# Side-chain swaps in a nanobody designed against dephospho-CoA kinase

The target was dephospho-CoA kinase from Porphyromonas, the enzyme that catalyses the last reaction of coenzyme A biosynthesis.

Target sequence: MVTKNHTRPRVLGISGGMGSGKSVFSRILSSLAIPVFDSDSEAKLLYEESKEVKSFICEHFGKDLYNTPDSSLNRKALAKILFSNQEALSLVERLIHPLLKERFEHWCIRQETNWVALESAILFPSDFYLFCDAVVWIEAPLEERLMRIAKRDNATQEEITRRIEAQKEIYPKEMEVPLFRVNNSFFVPLLPQVRAIIEELERKTC

Starting nanobody (VHH), 113 residues: EVQLVESGGGVVQPGGSLRLSCVASRIMTSISVYAWYRQTPGNQRDWLATIRSGDSTVYADSVKGRFTVSRDNAKNTVYLQMNSLRPEDTALYYCRDYVYDYWGQGTLVTVSS

Computed backbone of the complex, before any changes:
């Protein structure tokens, strides 16, 4: 392989609905030395570290949202505002998505591997999939997803069902790069599927 | 503020070639994502080609094999090399920055005898 010193990495997108197992898939990739950009964790950092984001949130939704013991964002209060107000959600997303994509670019430059992973629950509605050379869509039966969310979040089944139903436009869009569907049911081993995908990606990098 | 400036359009005969340029105001890196689109009067913009991280590229079927997207990050420039041009390639050509969803003003390509 002949490359210029600064040509890589290629990007593997990782997505799926709530409770599908994106983080488990990503932890396996990390154990195989593939760096993972966790877009949800990085978005949390924007709310805490970006003066631009903090000023915007305070200006539009009130500075009381940062009036907490450690001066961090009251995420529950913001989520409640955004859940009930589609216009407010769109406004925040138009600010957050470009900044998150820029953060991803800066993070990618620092990676020395041939591949990196981009984990995002909103890979498709945010257009983050356009950065990807391939995408993994993780599936699991609804009943299994509900059990995983209940255990993780200590939430009622009613609350969980509402959150799943509120997920809009998360499903894969038509795209020009490979889509791998992964079955993360209890009865289907995940690791062989990861290996098969990696092997296929290596075959296509000629 | 992000700005994109397309250039290199012009009049060319069928079978001819042109190279379009798109200069970005923000620093372009090997992981930046840019795309080329074109638009004919009365129609929506049609996607043509995308260049992604590691200079990975993908093309619409209508231009595959004839058009090539590339970039020079040191010059903050994305290129579209257009070969074997046909009259149906006559359009206003735009580049797009996927981070900020900004479009340039376009450069006109006319393919006629």
């Amino acid at each position: 392989m002949v490359t210029k010193n600064h040509t890589r990495p290629r990007v593997l997108g990782i997505s799926g609905g709530m409770g599908s197992g994106k983080s488990v898939f990503s932890r396996i990739l990390s154990s195989l030395a593939i760096p993972v950009f966790d877009s949800d964790s990085e978005a949390k950092l924007l709310y805490e570290e970006s003066k631009e984001v903090k000023s915007f949130i305070c200006e539009h939704f009130g500075k009381d949202l940062y009036n907490t013991p450690d001066s961090s964002l009251n995420r529950k209060a913001l989520a409640k505002i955004l859940f009930s107000n589609q216009e407010a959600l769109s406004l925040v997303e138009r600010l957050i998505h470009p900044l998150l994509k820029e953060r991803f670019e800066h993070w990618c430059i620092r990676q020395e591997t041939n591949w990196v992973a981009l984990e995002s629950a909103i890979l498709f509605p945010s257009d983050f999939y356009l950065f990807c050379d391939a995408v993994v869509w993780i599936e699991a039966p609804l009943e299994e997803r509900l059990m995983r969310i209940a255990k993780r979040d200590n939430a009622t089944q009613e609350e969980i069902t509402r959150r799943i139903e509120a997920q809009k436009e998360i499903y894969p869009k038509e795209m020009e790069v490979p889509l791998f569907r992964v079955n993360n049911s209890f009865f289907v081993p995940l690791l062989p599927q990861v290996r098969a995908i990696i092997e296929e990606l290596e075959r296509k990098t000629c | 503020e992000v700005q994109l400036v397309e250039s290199g359009g012009g009049v060319v005969q069928p079978g001819g070639s042109l190279r379009l340029s798109c200069v970005a105001s923000r620093i372009m890196t090997s992981i930046s994502v840019y795309a080329w689109y074109r638009q004919t009067p009365g129609n929506q913009r049609d996607w043509l080609a995308t260049i992604r991280s590691g200079d990975s590229t993908v093309y619409a079927d209508s231009v595959k094999g004839r058009f090539t997207v590339s970039r020079d990050n040191a010059k903050n420039t994305v290129y579209l090399q257009m070969n074997s041009l046909r009259p149906e390639d006559t359009a206003l050509y735009y580049c797009r920055d996927y981070v900020y969803d900004y479009w340039g003003q376009g450069t006109l390509v006319t393919v006629s005898s």

The site combined a helical face of the target (P98, K101, E102, E105, C108 and I109), the hydrophobic pair L130 and F131, the N-terminal stretch from H6 to V11, and loop residues including D133 and E176.

Each step applied one or two swaps to the template, meaning the best design so far. All structures and all gains or losses in binding were computational predictions, and none was checked by experiment. Swaps always refer to the binder, and numbering runs sequentially along each chain rather than following an antibody scheme.

## Step 1: V58D + V99I

The V58D + V99I variant was predicted to bind worse than the starting design, which remained the template. In CDR2, V58 had rested against target E176, while V99 in CDR3 had met target P98, K101 and F131. The variant could not be placed reliably. An aspartate may have repelled E176, or isoleucine may have crowded the helix, but the two effects were not separated.

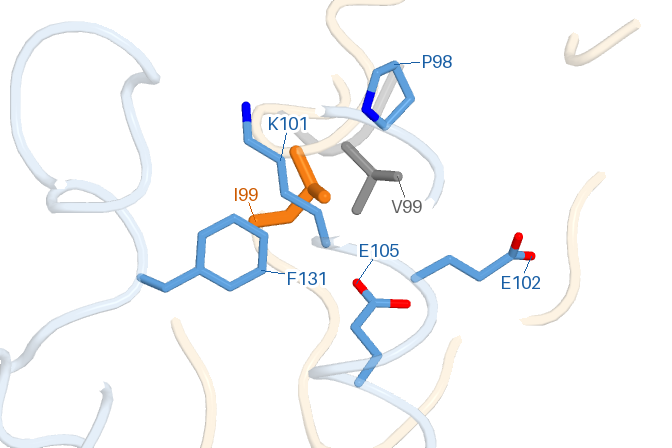
V99I laid onto the template's pose, with the old side chain in gray, the new one in orange, and target P98, K101, E102, E105 and F131 in blue. Each close-up shows one of several predicted models, with close polar atoms joined by dashes; the discussion ignores those that don't recur across predictions.

## Step 2: G54Q + V99T

With G54Q + V99T, the nanobody was predicted to bind far better, and it became the template. Threonine resembles valine in shape but carries a hydroxyl, and T99 stayed against target K101 while adding a hydrogen bond to target E105. Binder T29 also bonded to E105, although binder S53 lost its bond to the backbone of target P9. G54 had grazed target R8 and Q54 found no steady partner, so the contacts pointed to T99 as the likelier source of the gain.

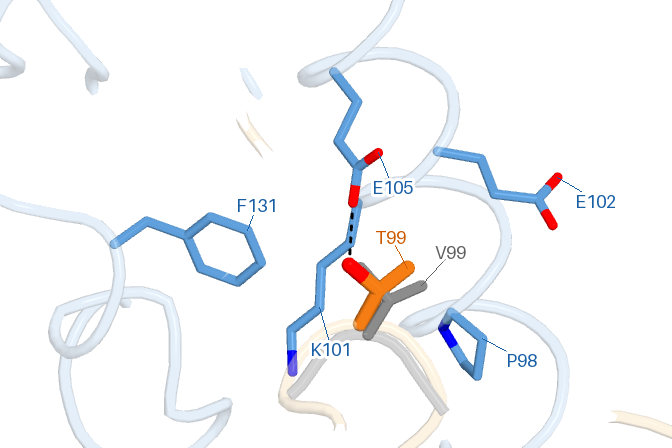
V99T beside target P98, K101, E102, E105 and F131.

## Step 3: S53F

S53F was predicted to be very harmful and was not kept. The small CDR2 serine had lain against target R8, and with phenylalanine no dependable binding geometry emerged. There was probably too little room for a ring beside the target's N-terminal stretch.

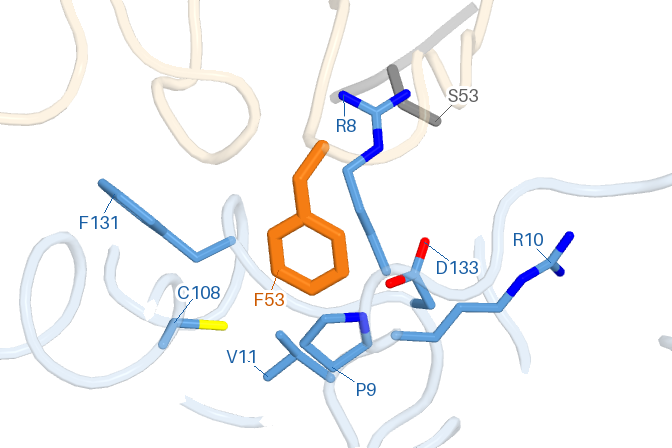
S53F with target R8, P9, R10, V11, C108, F131 and D133.

## Step 4: S32W + R52Y

The pair S32W + R52Y was predicted to bind far worse, leaving the template unchanged. S32 had hydrogen-bonded to target E105, whereas W32 made no lasting contact. R52 had formed a salt bridge with target D133 and leaned on target F131, C132 and R8, despite sharing the charge of the last. The nanobody now sat differently, with Y52 bonded to target E139 and lying against target R181, V182 and N183. Losing both polar anchors plausibly undid the original arrangement.

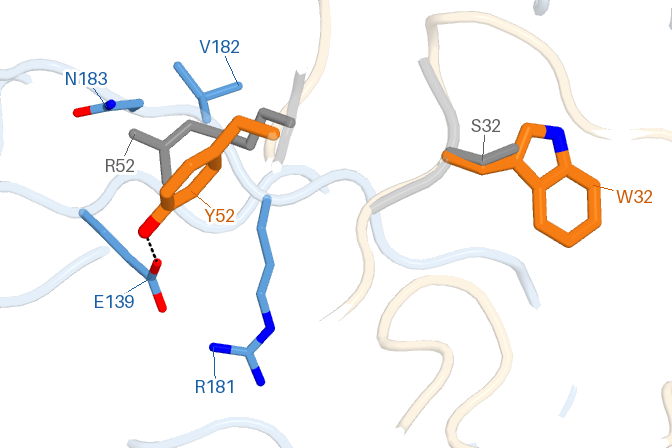
S32W + R52Y, with the old binder laid onto the new pose, near target E139, R181, V182 and N183.

## Step 5: R26N + Y98Q

Together, R26N + Y98Q were predicted to be strongly harmful, and both were dropped. R26 in CDR1 had formed a salt bridge with target E105. Y98 in CDR3 had covered target L130 and F131, with its backbone bonded to target K101. The variant's position was uncertain, but a short neutral amide could hardly replace the charge, nor glutamine the aromatic surface.

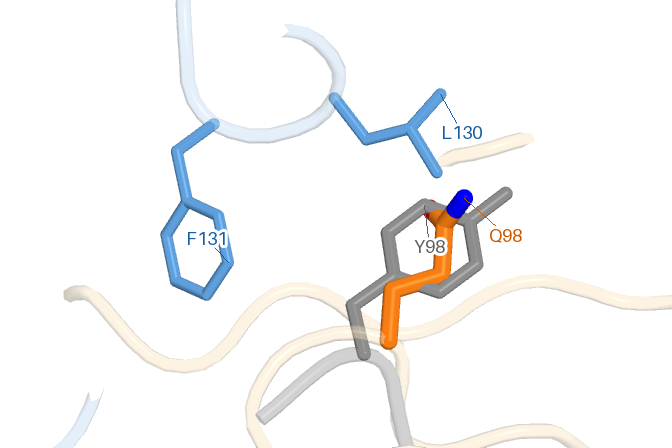
Y98Q laid onto the template's pose, beside target L130 and F131.

## Step 6: T29N + S53E

The T29N + S53E variant was predicted to bind far worse and was set aside. N29 preserved threonine's bond to target E105 and its contact with target I109. E53 stayed against target R8, adding a hydrogen bond to target T7 and a salt bridge to target R10. However, the nanobody shifted: its S32 and S56 lost their bonds to target E105 and D133, respectively, and its R52 left target C132. The new pairings apparently cost more than they returned.

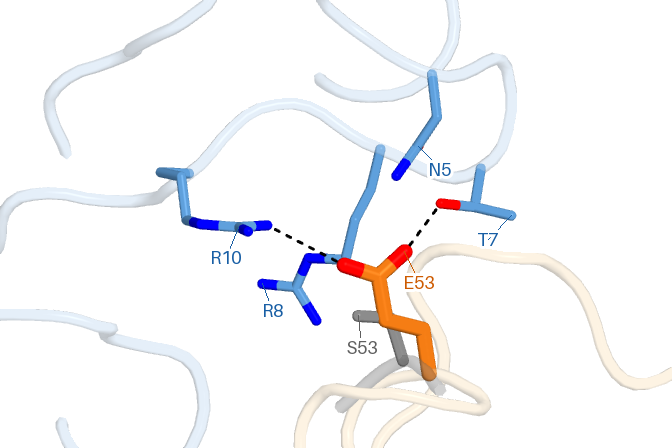
S53E with target N5, T7, R8 and R10.

## Step 7: R52Y + Y98V

Combining R52Y + Y98V was predicted to be very harmful, so the template stood. No convincing complex was obtained. Tyrosine at 52 lacked the charge that had paired with target D133, and valine at 98 offered less reach toward target L130 and F131. Either loss could have contributed.

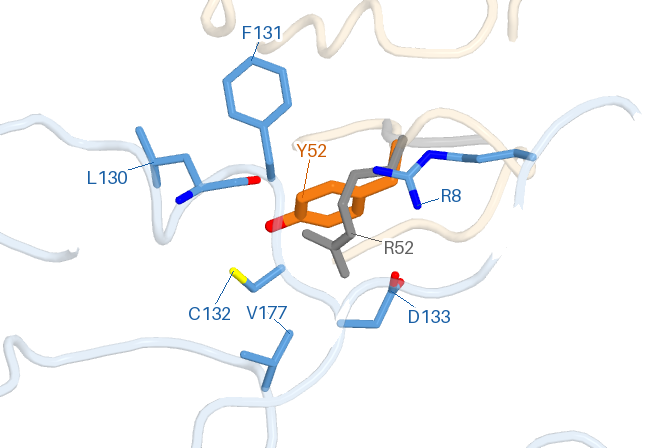
R52Y laid onto the template's pose, among target R8, L130, F131, C132, D133 and V177.

## Step 8: I31Q

With I31Q alone, the nanobody was predicted to bind worse, and the swap was discarded. I31 in CDR1 had nestled among target R8, F104, E105 and C108, of which glutamine retained only E105 and C108. Binder T99 gained contact with target E102, but a polar amide seemed less suited to this partly hydrophobic patch.

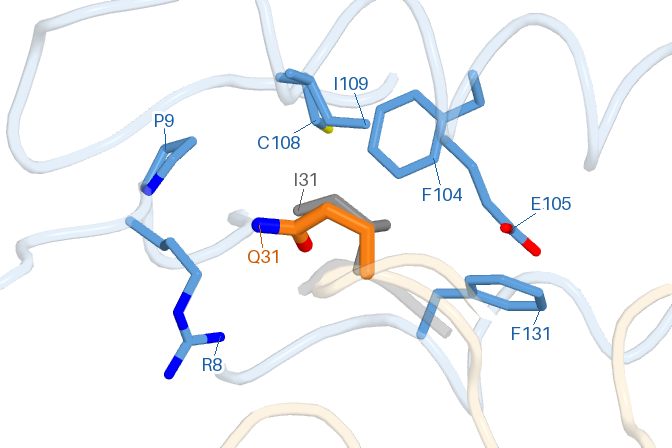
I31Q among target R8, P9, F104, E105, C108, I109 and F131.

## Step 9: Y98F + T99I

Y98F + T99I was predicted to bind far worse than the template and was not carried forward. Each swap removed a hydroxyl, and the variant had no well-defined placement. Phenylalanine could in principle still cover target L130 and F131, whereas isoleucine could not reproduce the bond from T99 to target E105. That made T99I the more obvious suspect, without clearing Y98F.

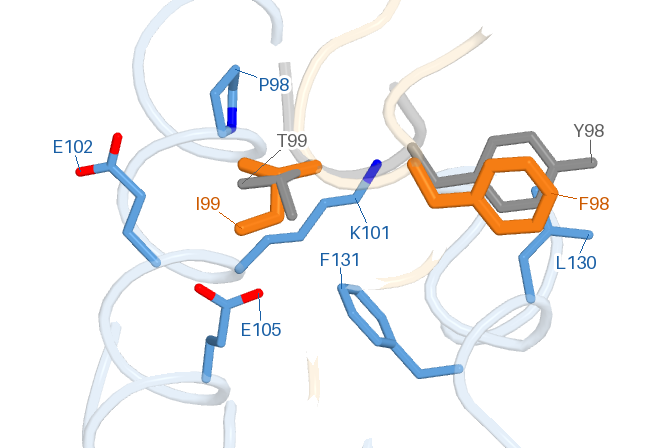
Y98F + T99I with target P98, K101, E102, E105, L130 and F131.

## Step 10: Y98S + Y100H

The CDR3 swaps Y98S + Y100H were predicted to be highly harmful and were rejected. S98 kept the backbone bond to target K101 but lost the ring's contacts with target L130 and F131. H100 still bonded to target E102, yet no longer reached target P98. Binder T29 and S32 also lost their bonds to target E105. A new salt bridge from binder K64 to target E176 apparently could not offset these losses.

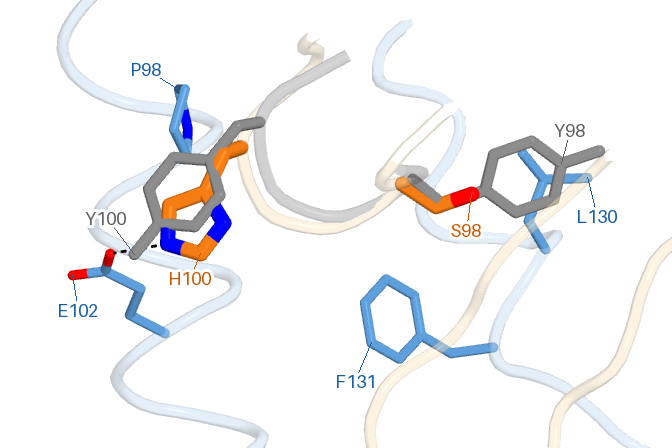
Y98S + Y100H beside target P98, E102, L130 and F131.

## Step 11: R52F

On its own, R52F was predicted to bind far worse, and arginine was retained. The variant could not be positioned with confidence. A phenyl ring might suit target F131 but cannot form a salt bridge with target D133, which suggested that hydrophobic contact alone was insufficient here.

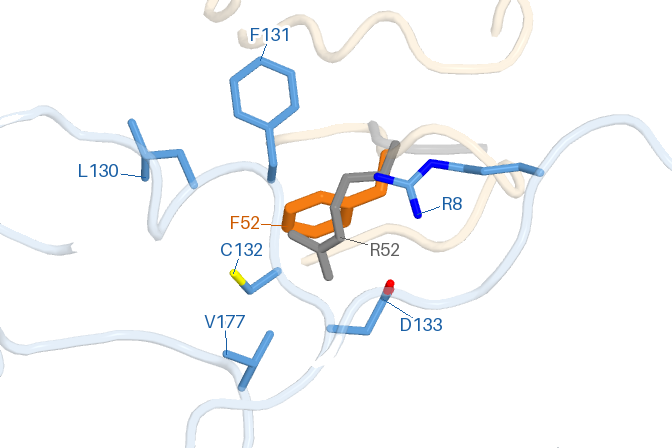
R52F laid onto the template's pose, among target R8, L130, F131, C132, D133 and V177.

## Step 12: T99V

The reversion T99V was predicted to be very harmful, so threonine stayed. T99 had touched target K101 and bonded to target E105, and with valine the modelled complex became uncertain. Because the two side chains are nearly the same size, this single swap implicated the hydroxyl and supported V99T as the source of the gain in step 2.

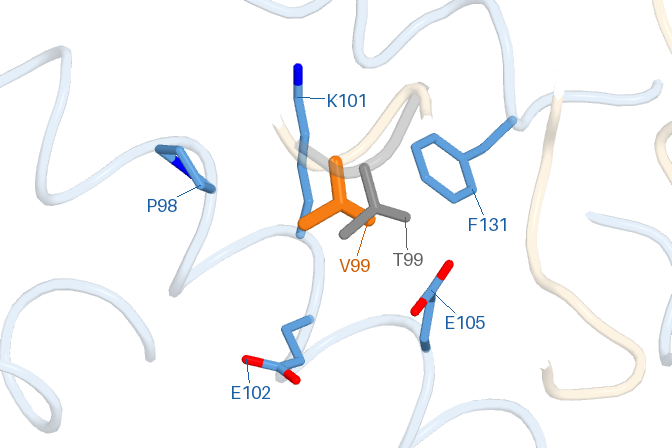
T99V beside target P98, K101, E102, E105 and F131.

## Step 13: R26K + I31Q

The R26K + I31Q variant was predicted to bind worse and did not replace the template. Lysine conserved the charge at 26 but not the salt bridge to target E105, perhaps for want of arginine's reach. Q31 bonded to the backbone of target P9, while again giving up target R8 and F104. Since I31Q was already unfavorable alone, the cost of R26K remained unclear.

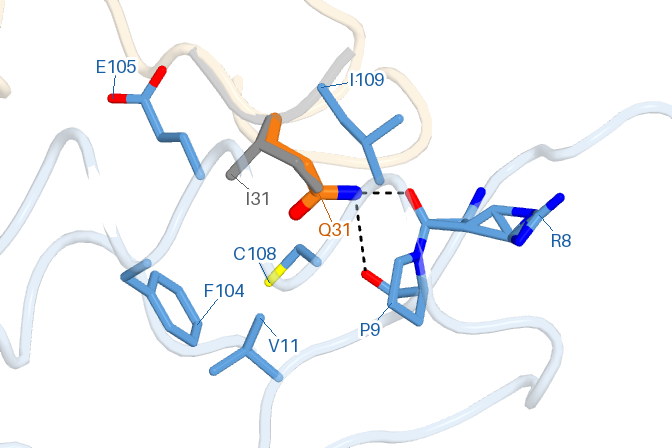
I31Q with target R8, P9, V11, F104, E105, C108 and I109.

## Step 14: I31V + V58S

I31V + V58S was predicted to be helpful, and both swaps entered the template. V31 kept target E105 and C108, exchanging target R8 and F104 for I109. S58 only brushed target E176 and V177, where valine had rested firmly on E176, and binder R52 lost contact with target C132. These contacts did not readily explain the gain, and neither swap could be credited alone.

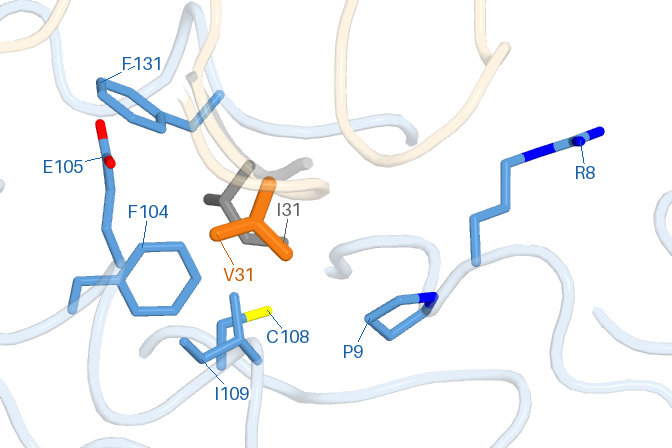
I31V among target R8, P9, F104, E105, C108, I109 and F131.

## Step 15: Q54G

After Q54G, the nanobody was predicted to bind better, and this variant became the template. Q54 had by then come to lie on target R8, whereas glycine merely skimmed target H6 through P9. Nearby, binder S56 gained contact with target R10. Removing the side chain may have let CDR2 settle more comfortably against the N-terminal stretch.

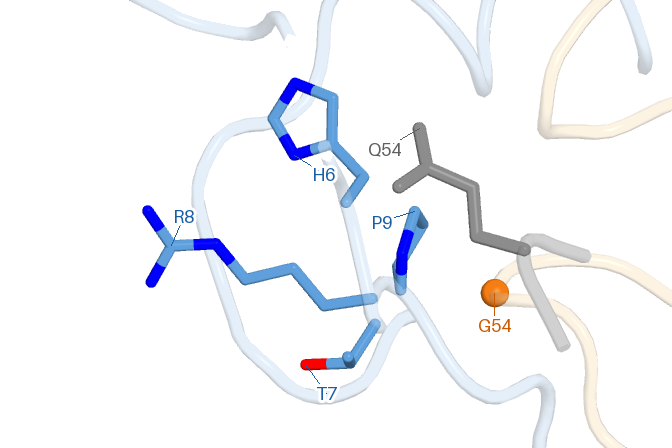
Q54G beside target H6, T7, R8 and P9.

## Step 16: T50N + S56K

T50N + S56K was predicted to bind far worse and was not adopted. T50 had lacked a steady partner, and N50 scarcely reached target L130. S56 had lain against target R10 and bonded to target D133. K56 made a salt bridge with D133 but brought positive charge close to target R8 and R10. Binder V31, W47 and R52 also lost their respective contacts with target C108, E176 and F131. Repulsion and disturbed packing plausibly outweighed the new interactions.

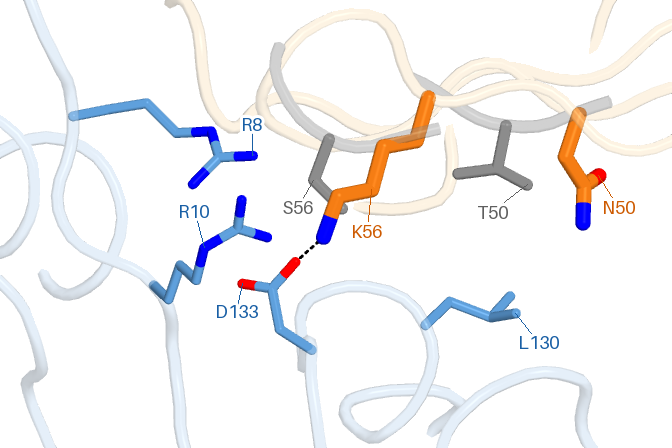
T50N + S56K with target R8, R10, L130 and D133.

## The resulting design and the target's preferences

The best design was the template from step 15. It differed from the start by I31V + V58S + V99T, was predicted to bind far better, and had a confidently modelled interface.

Final sequence: EVQLVESGGGVVQPGGSLRLSCVASRIMTSVSVYAWYRQTPGNQRDWLATIRSGDSTSYADSVKGRFTVSRDNAKNTVYLQMNSLRPEDTALYYCRDYTYDYWGQGTLVTVSS

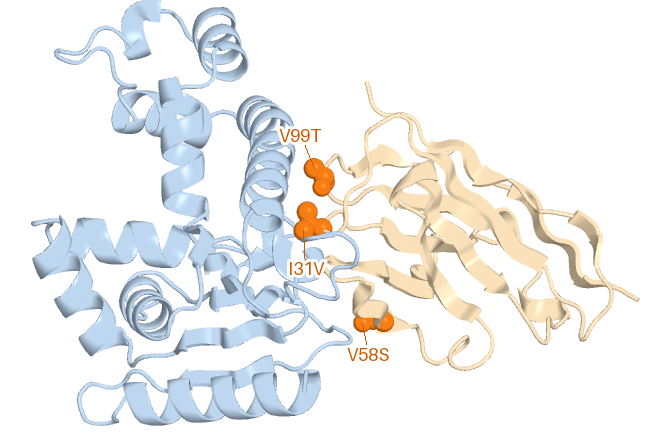
The final complex, with the target in pale blue, the binder in pale orange, and the side chains changed by I31V + V58S + V99T as orange spheres.

On the helical face, the predictions favored polar partners for target E105, most clearly threonine at binder position 99, accompanied by R26 and S32. Beside them, binder position 31 did better with a branched hydrophobic residue than with glutamine. Binder Y98 covered target L130 and F131, and binder Y100 met target P98 and E102, although both tyrosines were changed only in paired swaps. Binder V33, W47 and R96 contacted target F131, E176 and D127, respectively, but were never varied.

In CDR2, the predictions favored arginine at 52, pairing with target D133 while lying on F131, followed by small residues: S53, G54, S56 and, less certainly, S58. They disfavored aromatic rings at 52, larger side chains at 53 and 54, a purely hydrophobic residue at 99, and probably extra positive charge near target R8 and R10. Variants that gained a salt bridge while disrupting the established contacts were predicted to bind far worse.